An antibody Fv against the KH-like domain of Der

The starting design was an antibody Fv modelled against the KH-like domain of the GTPase Der from Mesoplasma florum. However plausible, all structures and binding effects here were computed, not measured.

Target: KKIKTSVFNEVLNKAQLINPAPNFNGGRLKIYYGAQVEAYLPTFVLFVNNPDYVHFSYKRFLENQIRLQFGFEGVPMSIIFRERK

Starting design: VH: QVQLQQSGPRLVRPSQTLSLTCAISGDSVKSDLVDWSWIRQSPSRGLEWLGRTLYHIGWSNKYAVSVESRITVNPDTSRNQFTLQLNSVTPEDTALYYCARSDPDKPGMYSFDYWGQGTLVTVSS VL: QSALTQPASVSGSPGQSITISCTGTSSDDGDWDQLHWYQQHPDKAPKVLLYEVSKRPSGVSSRFSGSKSGNTASLTISGLQAEDQADYHCQSVDSEFYYVFGGGTKLTVL

Folding the sequences together gives this model.
Amino acid sequence: KKIKTSVFNEVLNKAQLINPAPNFNGGRLKIYYGAQVEAYLPTFVLFVNNPDYVHFSYKRFLENQIRLQFGFEGVPMSIIFRERK
Amino acid sequence: QVQLQQSGPRLVRPSQTLSLTCAISGDSVKSDLVDWSWIRQSPSRGLEWLGRTLYHIGWSNKYAVSVESRITVNPDTSRNQFTLQLNSVTPEDTALYYCARSDPDKPGMYSFDYWGQGTLVTVSS
Amino acid sequence: QSALTQPASVSGSPGQSITISCTGTSSDDGDWDQLHWYQQHPDKAPKVLLYEVSKRPSGVSSRFSGSKSGNTASLTISGLQAEDQADYHCQSVDSEFYYVFGGGTKLTVL
Repeated sequence: KKIKTSVFNEVLNKAQLINPAPNFNGGRLKIYYGAQVEAYLPTFVLFVNNPDYVHFSYKRFLENQIRLQFGFEGVPMSIIFRERK
Repeated sequence: QVQLQQSGPRLVRPSQTLSLTCAISGDSVKSDLVDWSWIRQSPSRGLEWLGRTLYHIGWSNKYAVSVESRITVNPDTSRNQFTLQLNSVTPEDTALYYCARSDPDKPGMYSFDYWGQGTLVTVSS
Repeated sequence: QSALTQPASVSGSPGQSITISCTGTSSDDGDWDQLHWYQQHPDKAPKVLLYEVSKRPSGVSSRFSGSKSGNTASLTISGLQAEDQADYHCQSVDSEFYYVFGGGTKLTVL
């Protein structure tokens, strides 16, 4: 099942408003947009200012939001952060 | 820069297997999340996506419903290429066959930014 | 699987504007933000013309523009030139990750 890109980004934007990313490794993560890619397991690519700013706990928060909103409870997933400037 | 070079026979008899190869330069067939697809074109059906292979943690193949019982797409990392096998062909499989790449890291996710040169395959007795 | 419907042909005179439509079926729940347009000249592979509805790759003239409304995407070519004579294809991805192409539109410049 593929999530529409606009719906996915609405969830990402609301998640960031509810829980803004912390400063980590010298900067604050900014997520510009994301989309689902089909692979062996559910996979999401998030385009960010700097992947080094992703704190492990914030990644877990994002995973939990995706699981909650789109029904992936108990499903392993892959979230990939890639730089876009 | 990426180049896709196709090879394979141009005439195939009905009931035989159509086999084509797409050799990649400027990229790796094992590049993460990159979609390596086969697409064919005919006057009656236009462009028709057939299937792809993709690597992320492991290999994942996906095939169009219309051909899924007859198609195999295989990567070959040692030769940096991928292949199409389409079994039990009929004259309706006559088409211009393309290989193509879609890279989620490039602008236009799910678009095909590099295409092979095309191979016109005729299925005829 | 989803289908995308395009007119078989359109024509226009140099300097005019033309629009090519790409319409999904009512049962199509595809990702319309990820709708792309390709230009294909004779004996050549398709080339990305617009991506994500309206975005232009480097080197594509601003005469090419795109929009969408509901299940219909539109490619508009303004200031039509002889070199625009080509086949045009739309393409999306559906809710089960299948790539879907429109039937293609042949543009004739009169």

Binder residues are marked HC (heavy chain) or LC (light chain) and numbered sequentially along each chain; unmarked residues are the target's.

The HC loops covered a hydrophobic strand surface around Val37, Phe47 and Ile80, flanked by salt bridges to Glu38 and Arg82. The LC loops held the target's N-terminal segment, from Lys1 to Ser6. Each round made one or more swaps in the best design so far, called the reference.

1. Histidine in place of HC Arg52 altered a CDR-H2 residue that formed a salt bridge with Glu38. The swap seemed to leave predicted affinity lower. No reliable binding geometry emerged, so the loss could not be pinned on that bridge.

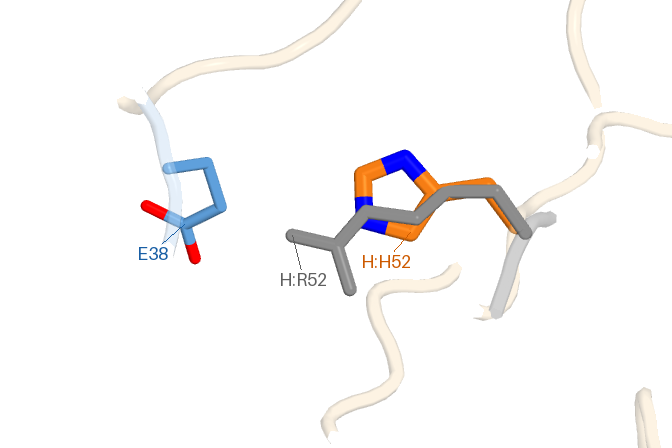
Histidine (orange) in place of HC Arg52 (gray), with target Glu38 (blue). Throughout, dashed lines are the polar contacts of just the one model drawn; some don't hold up in repeat predictions, and the text doesn't count them.

2. Arginine in place of LC Gly30 changed a CDR-L1 position that grazed Lys4. In predicted binding, variant versus reference was a tie. Arginine also only brushed Lys4, suggesting a peripheral position, although LC Gln34 gained a hydrogen bond to Lys2.

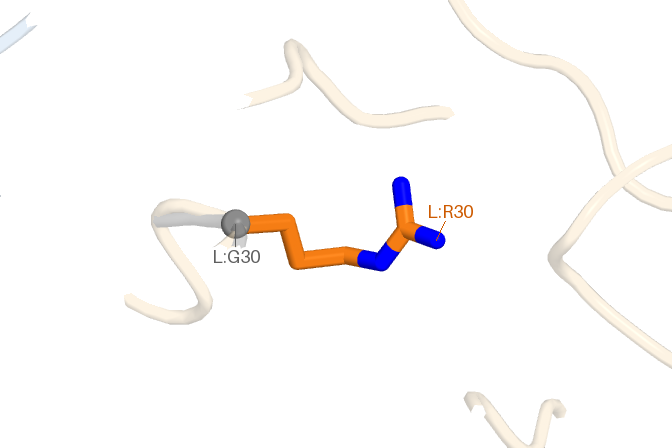
Arginine in place of LC Gly30, with no target residue close enough to draw.

3. Serine in place of LC Asp29, which skimmed Lys4, came with methionine in place of LC Phe97, which lay against Lys1, Lys2 and Gln36 through Glu38. Computed binding came out far weaker than for the reference. The complex was uncertain; losing the CDR-L3 aromatic ring was a plausible cause, but neither swap was tested alone.

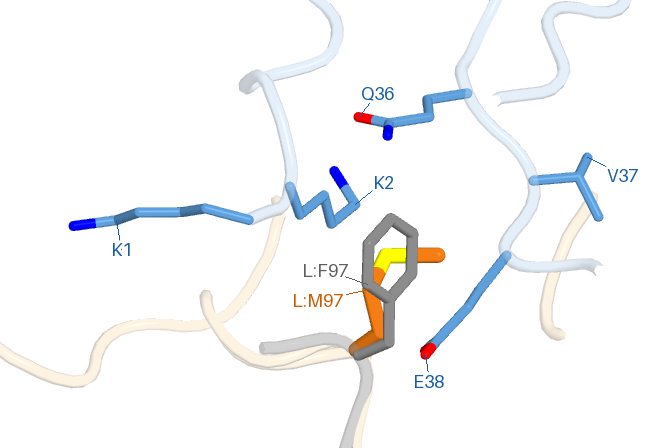
Methionine in place of LC Phe97, with Lys1, Lys2 and Gln36 through Glu38.

4. Asparagine in place of HC Arg52 again changed the partner of Glu38. Against the reference, it kept predicted affinity at baseline. Asparagine made no lasting contact and LC Phe97 left Val37, while LC Gln34 gained hydrogen bonds to Lys2 and Thr5. The salt bridge therefore appeared dispensable, or at least open to compensation.

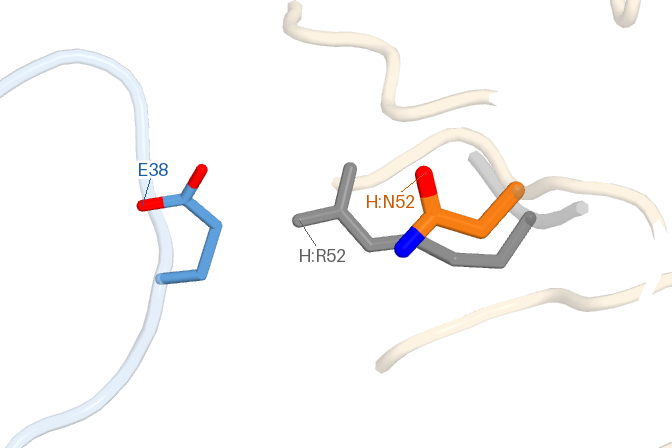
Asparagine in place of HC Arg52, with Glu38.

5. Tryptophan in place of HC Asp32 exchanged the CDR-H1 acid paired with Arg82 for a large ring. This round entered as a large predicted regression from the reference. The binder could not be placed reliably; lost charge pairing and added bulk were both possible causes.

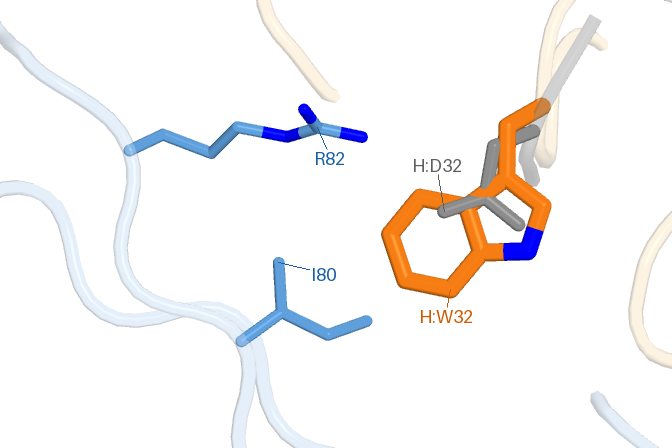
Tryptophan in place of HC Asp32, with Ile80 and Arg82.

6. Glutamine in place of HC Leu33, which touched Val37, Thr43 and Ile80, accompanied lysine in place of HC Arg52, the partner of Glu38. The pair appeared to leave modelled affinity far lower. No dependable structure resulted. A polar amide may have suited the hydrophobic patch poorly, though the swaps could not be separated.

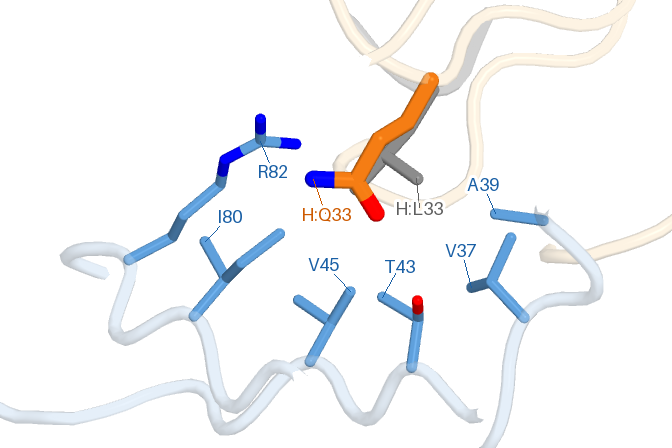
Glutamine in place of HC Leu33, overlaid on the reference pose, with Val37, Thr43 and Ile80.

7. Leucine in place of HC Pro104 changed a CDR-H3 residue that scarcely reached Val37 and Phe47. In predicted binding, the advantage went to the variant by a wide margin, and it became the reference. Leucine packed against Val37, HC Pro107 met Phe47 and LC Gln34 bonded to Lys2, while HC Leu33 left Val37 and Thr43. Better coverage of the hydrophobic strands by CDR-H3 probably explained the gain.

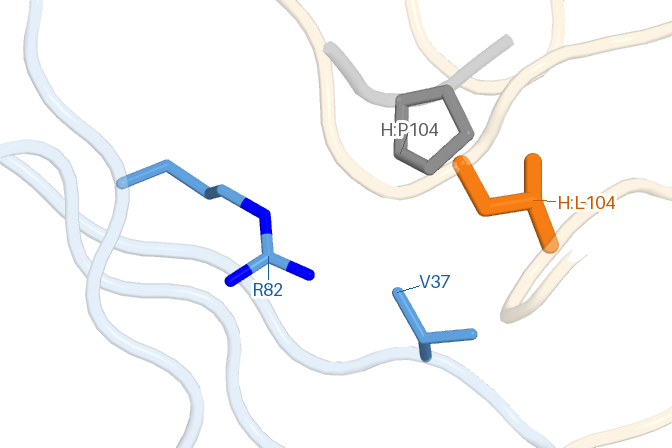
Leucine in place of HC Pro104, with Val37 and Arg82.

8. Glycine in place of HC Asp105 removed a CDR-H3 side chain that touched Val45 and formed a salt bridge with Arg82. Predicted binding came out far stronger than for the reference, and the swap was carried forward. Glycine hydrogen-bonded to Arg82 through its own backbone. Stripping water from a carboxylate beside Val45 may have cost more than the bridge repaid.

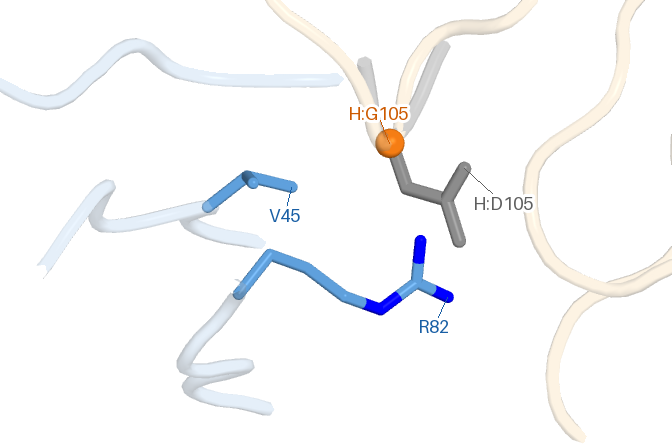
Glycine in place of HC Asp105, with Val45 and Arg82.

9. Aspartate in place of LC Phe97 replaced the ring lying against Lys2 and Gln36 through Glu38. Relative to the reference, it lowered computed affinity. Aspartate paired with Lys2 and bonded to the Glu38 backbone, but lost Gln36 and Val37 and sat near the negative charge of Glu38, whose bridge to HC Arg52 disappeared. Repulsion and lost packing likely outweighed the new bonds.

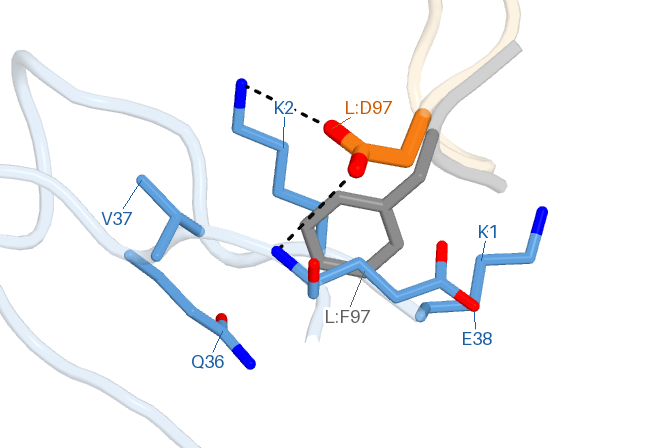
Aspartate in place of LC Phe97, with Lys2 and Gln36 through Glu38.

10. Tryptophan in place of LC Val93 enlarged a CDR-L3 residue resting on Lys2. The entry here was a predicted regression from the reference. Tryptophan still touched Lys2, but LC Gln34 lost its hydrogen bond to that lysine, perhaps through crowding.

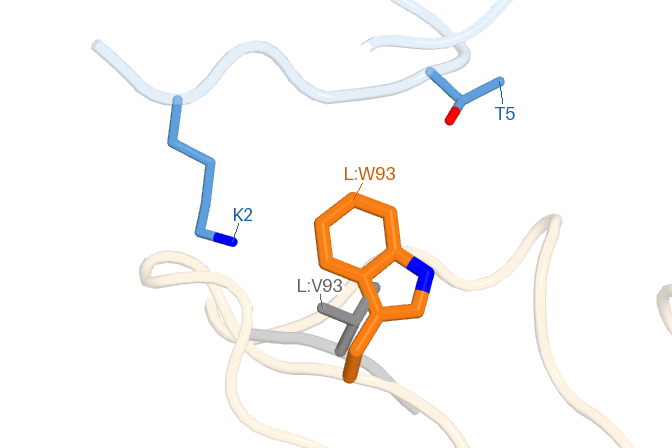
Tryptophan in place of LC Val93, with Lys2 and Thr5.

11. Glutamate in place of HC Leu33 put a charge where leucine met Ile80. This seemed to leave expected affinity far lower. Glutamate remained against Ile80, and despite some new packing elsewhere, HC Arg52 and HC Tyr110 lost hydrogen bonds to the target backbone. Consistent with round 6, this site probably disfavored burying a polar group.

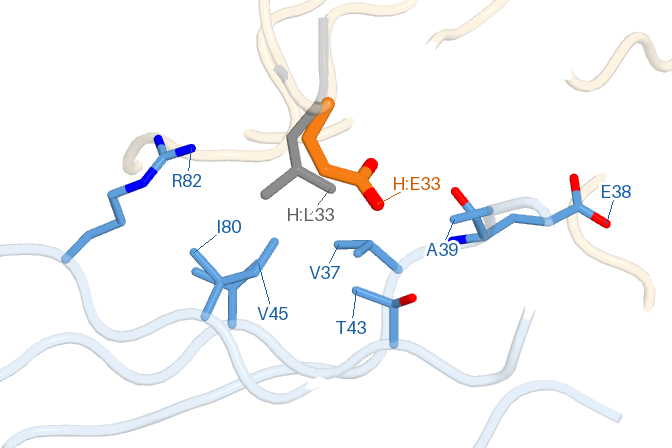
Glutamate in place of HC Leu33, with Val37, Thr43 and Ile80.

12. Asparagine in place of LC Asp94 neutralized a CDR-L3 residue that grazed Lys2. Variant and reference tied in modelled binding. The contact stayed marginal, so this charge apparently mattered little.

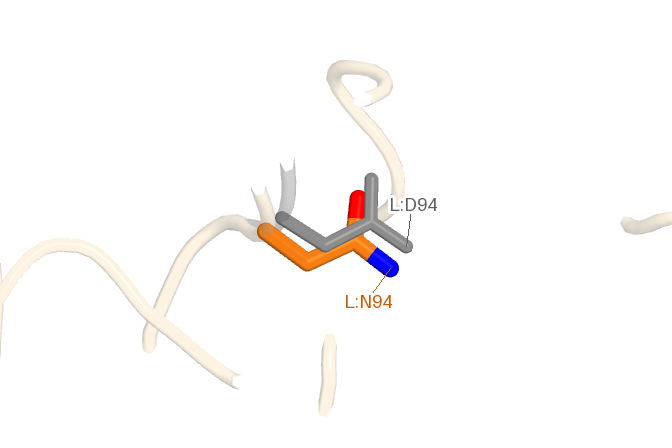
Asparagine in place of LC Asp94, with no target residue close enough to draw.

13. Tyrosine in place of HC Asp32 removed the acid paired with Arg82. Computed binding came out weaker than for the reference. Tyrosine leaned on Ile80, while HC His56 traded Thr43, Ser78 and Ile80 for Tyr40. Together with round 5, this suggested that an aromatic ring was a poor substitute for the small acid.

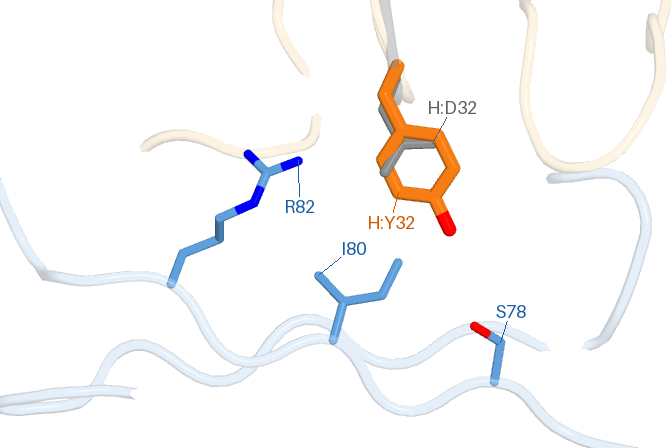
Tyrosine in place of HC Asp32, with Ser78, Ile80 and Arg82.

14. Valine in place of HC Leu54, which rested on Ala39, came with leucine in place of HC Gly105, whose backbone bonded to Arg82. Together they kept predicted affinity at the reference level. Valine hardly reached Ala39; leucine kept the backbone bond and packed against Val45, Ile80 and Arg82, while HC Asp32 lost its salt bridge. Gains and losses may have cancelled.

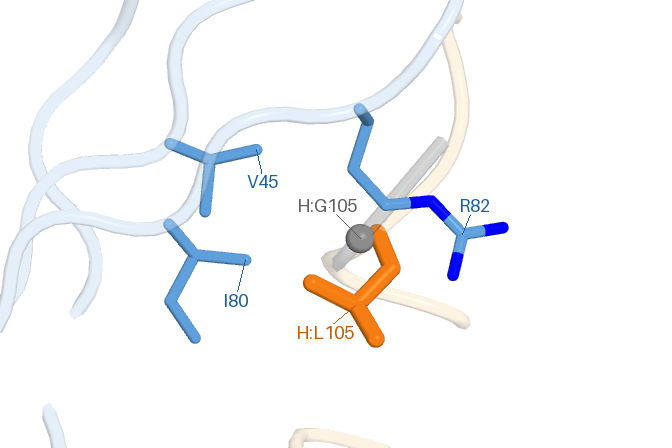
Leucine in place of HC Gly105, with Val45, Ile80 and Arg82.

15. Valine in place of HC Met109, which spanned Ala35, Val37, Val45 and Phe47, accompanied leucine in place of LC Gly30, at the fringe of Lys4. The pair entered as a predicted improvement and became the reference. Valine retained only Phe47, leucine stayed peripheral, and HC Tyr110 settled onto Val37 while losing its bond to Gln36. These contacts did not readily explain the gain, and neither swap could be credited alone.

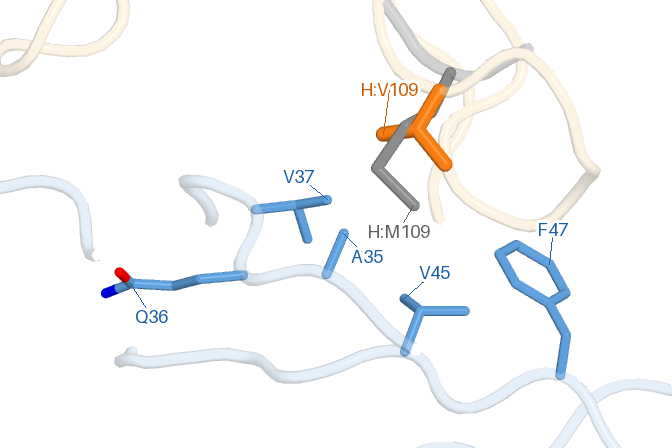
Valine in place of HC Met109, with Ala35, Val37, Val45 and Phe47.

16. Methionine in place of LC Val93 and tyrosine in place of LC Phe97 changed residues touching Lys2, the latter also lying along Gln36 through Glu38. They appeared to leave predicted affinity where it was, and the reference stood. Both kept their packing, and tyrosine added a hydrogen bond to Gln36. A flexible chain and a retained ring probably preserved the fit.

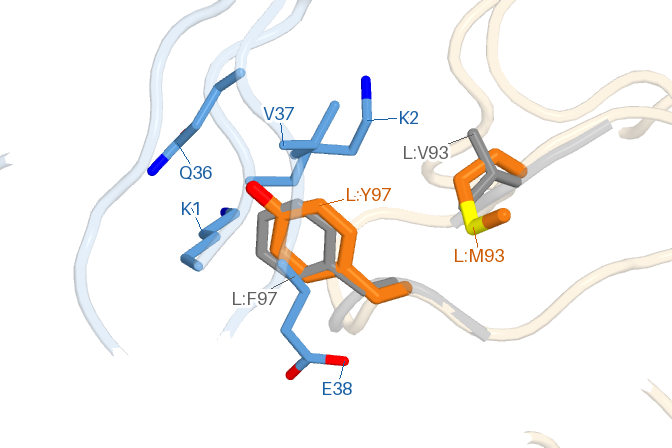
Methionine in place of LC Val93 and tyrosine in place of LC Phe97, with Lys2 and Gln36 through Glu38.

The best design overall came from round 15 and carried HC Leu104, HC Gly105, HC Val109 and LC Leu30. Its interface was modelled with confidence, and it was predicted to bind far better than the start.

Final design: VH: QVQLQQSGPRLVRPSQTLSLTCAISGDSVKSDLVDWSWIRQSPSRGLEWLGRTLYHIGWSNKYAVSVESRITVNPDTSRNQFTLQLNSVTPEDTALYYCARSDLGKPGVYSFDYWGQGTLVTVSS VL: QSALTQPASVSGSPGQSITISCTGTSSDDLDWDQLHWYQQHPDKAPKVLLYEVSKRPSGVSSRFSGSKSGNTASLTISGLQAEDQADYHCQSVDSEFYYVFGGGTKLTVL

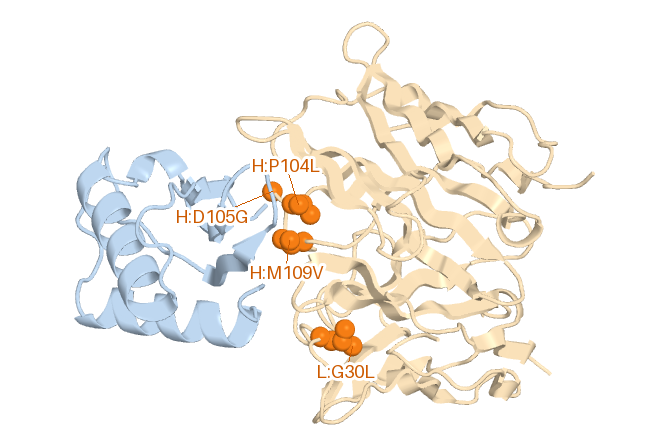
The final complex, with the target pale blue, the binder pale orange and side chains differing from the start as orange spheres.

Overall, the predictions favored nonpolar cover for the target's strands: HC Leu33 on Ile80, HC Leu104 on Val37, and HC Pro107 and HC Val109 on Phe47. Arg82 was best served by a small acid at HC position 32 and a backbone hydrogen bond from an uncharged HC position 105. Glu38 paired with HC Lys62 and HC Arg52, although asparagine could stand in for the latter. Around Lys2, the models favored an aromatic ring at LC position 97 and a nonpolar side chain slimmer than tryptophan at LC position 93; LC Asp31 supplied a salt bridge but was never varied. They argued against acids at HC positions 33 and 105 or LC position 97, aromatic rings at HC position 32, and histidine at HC position 52.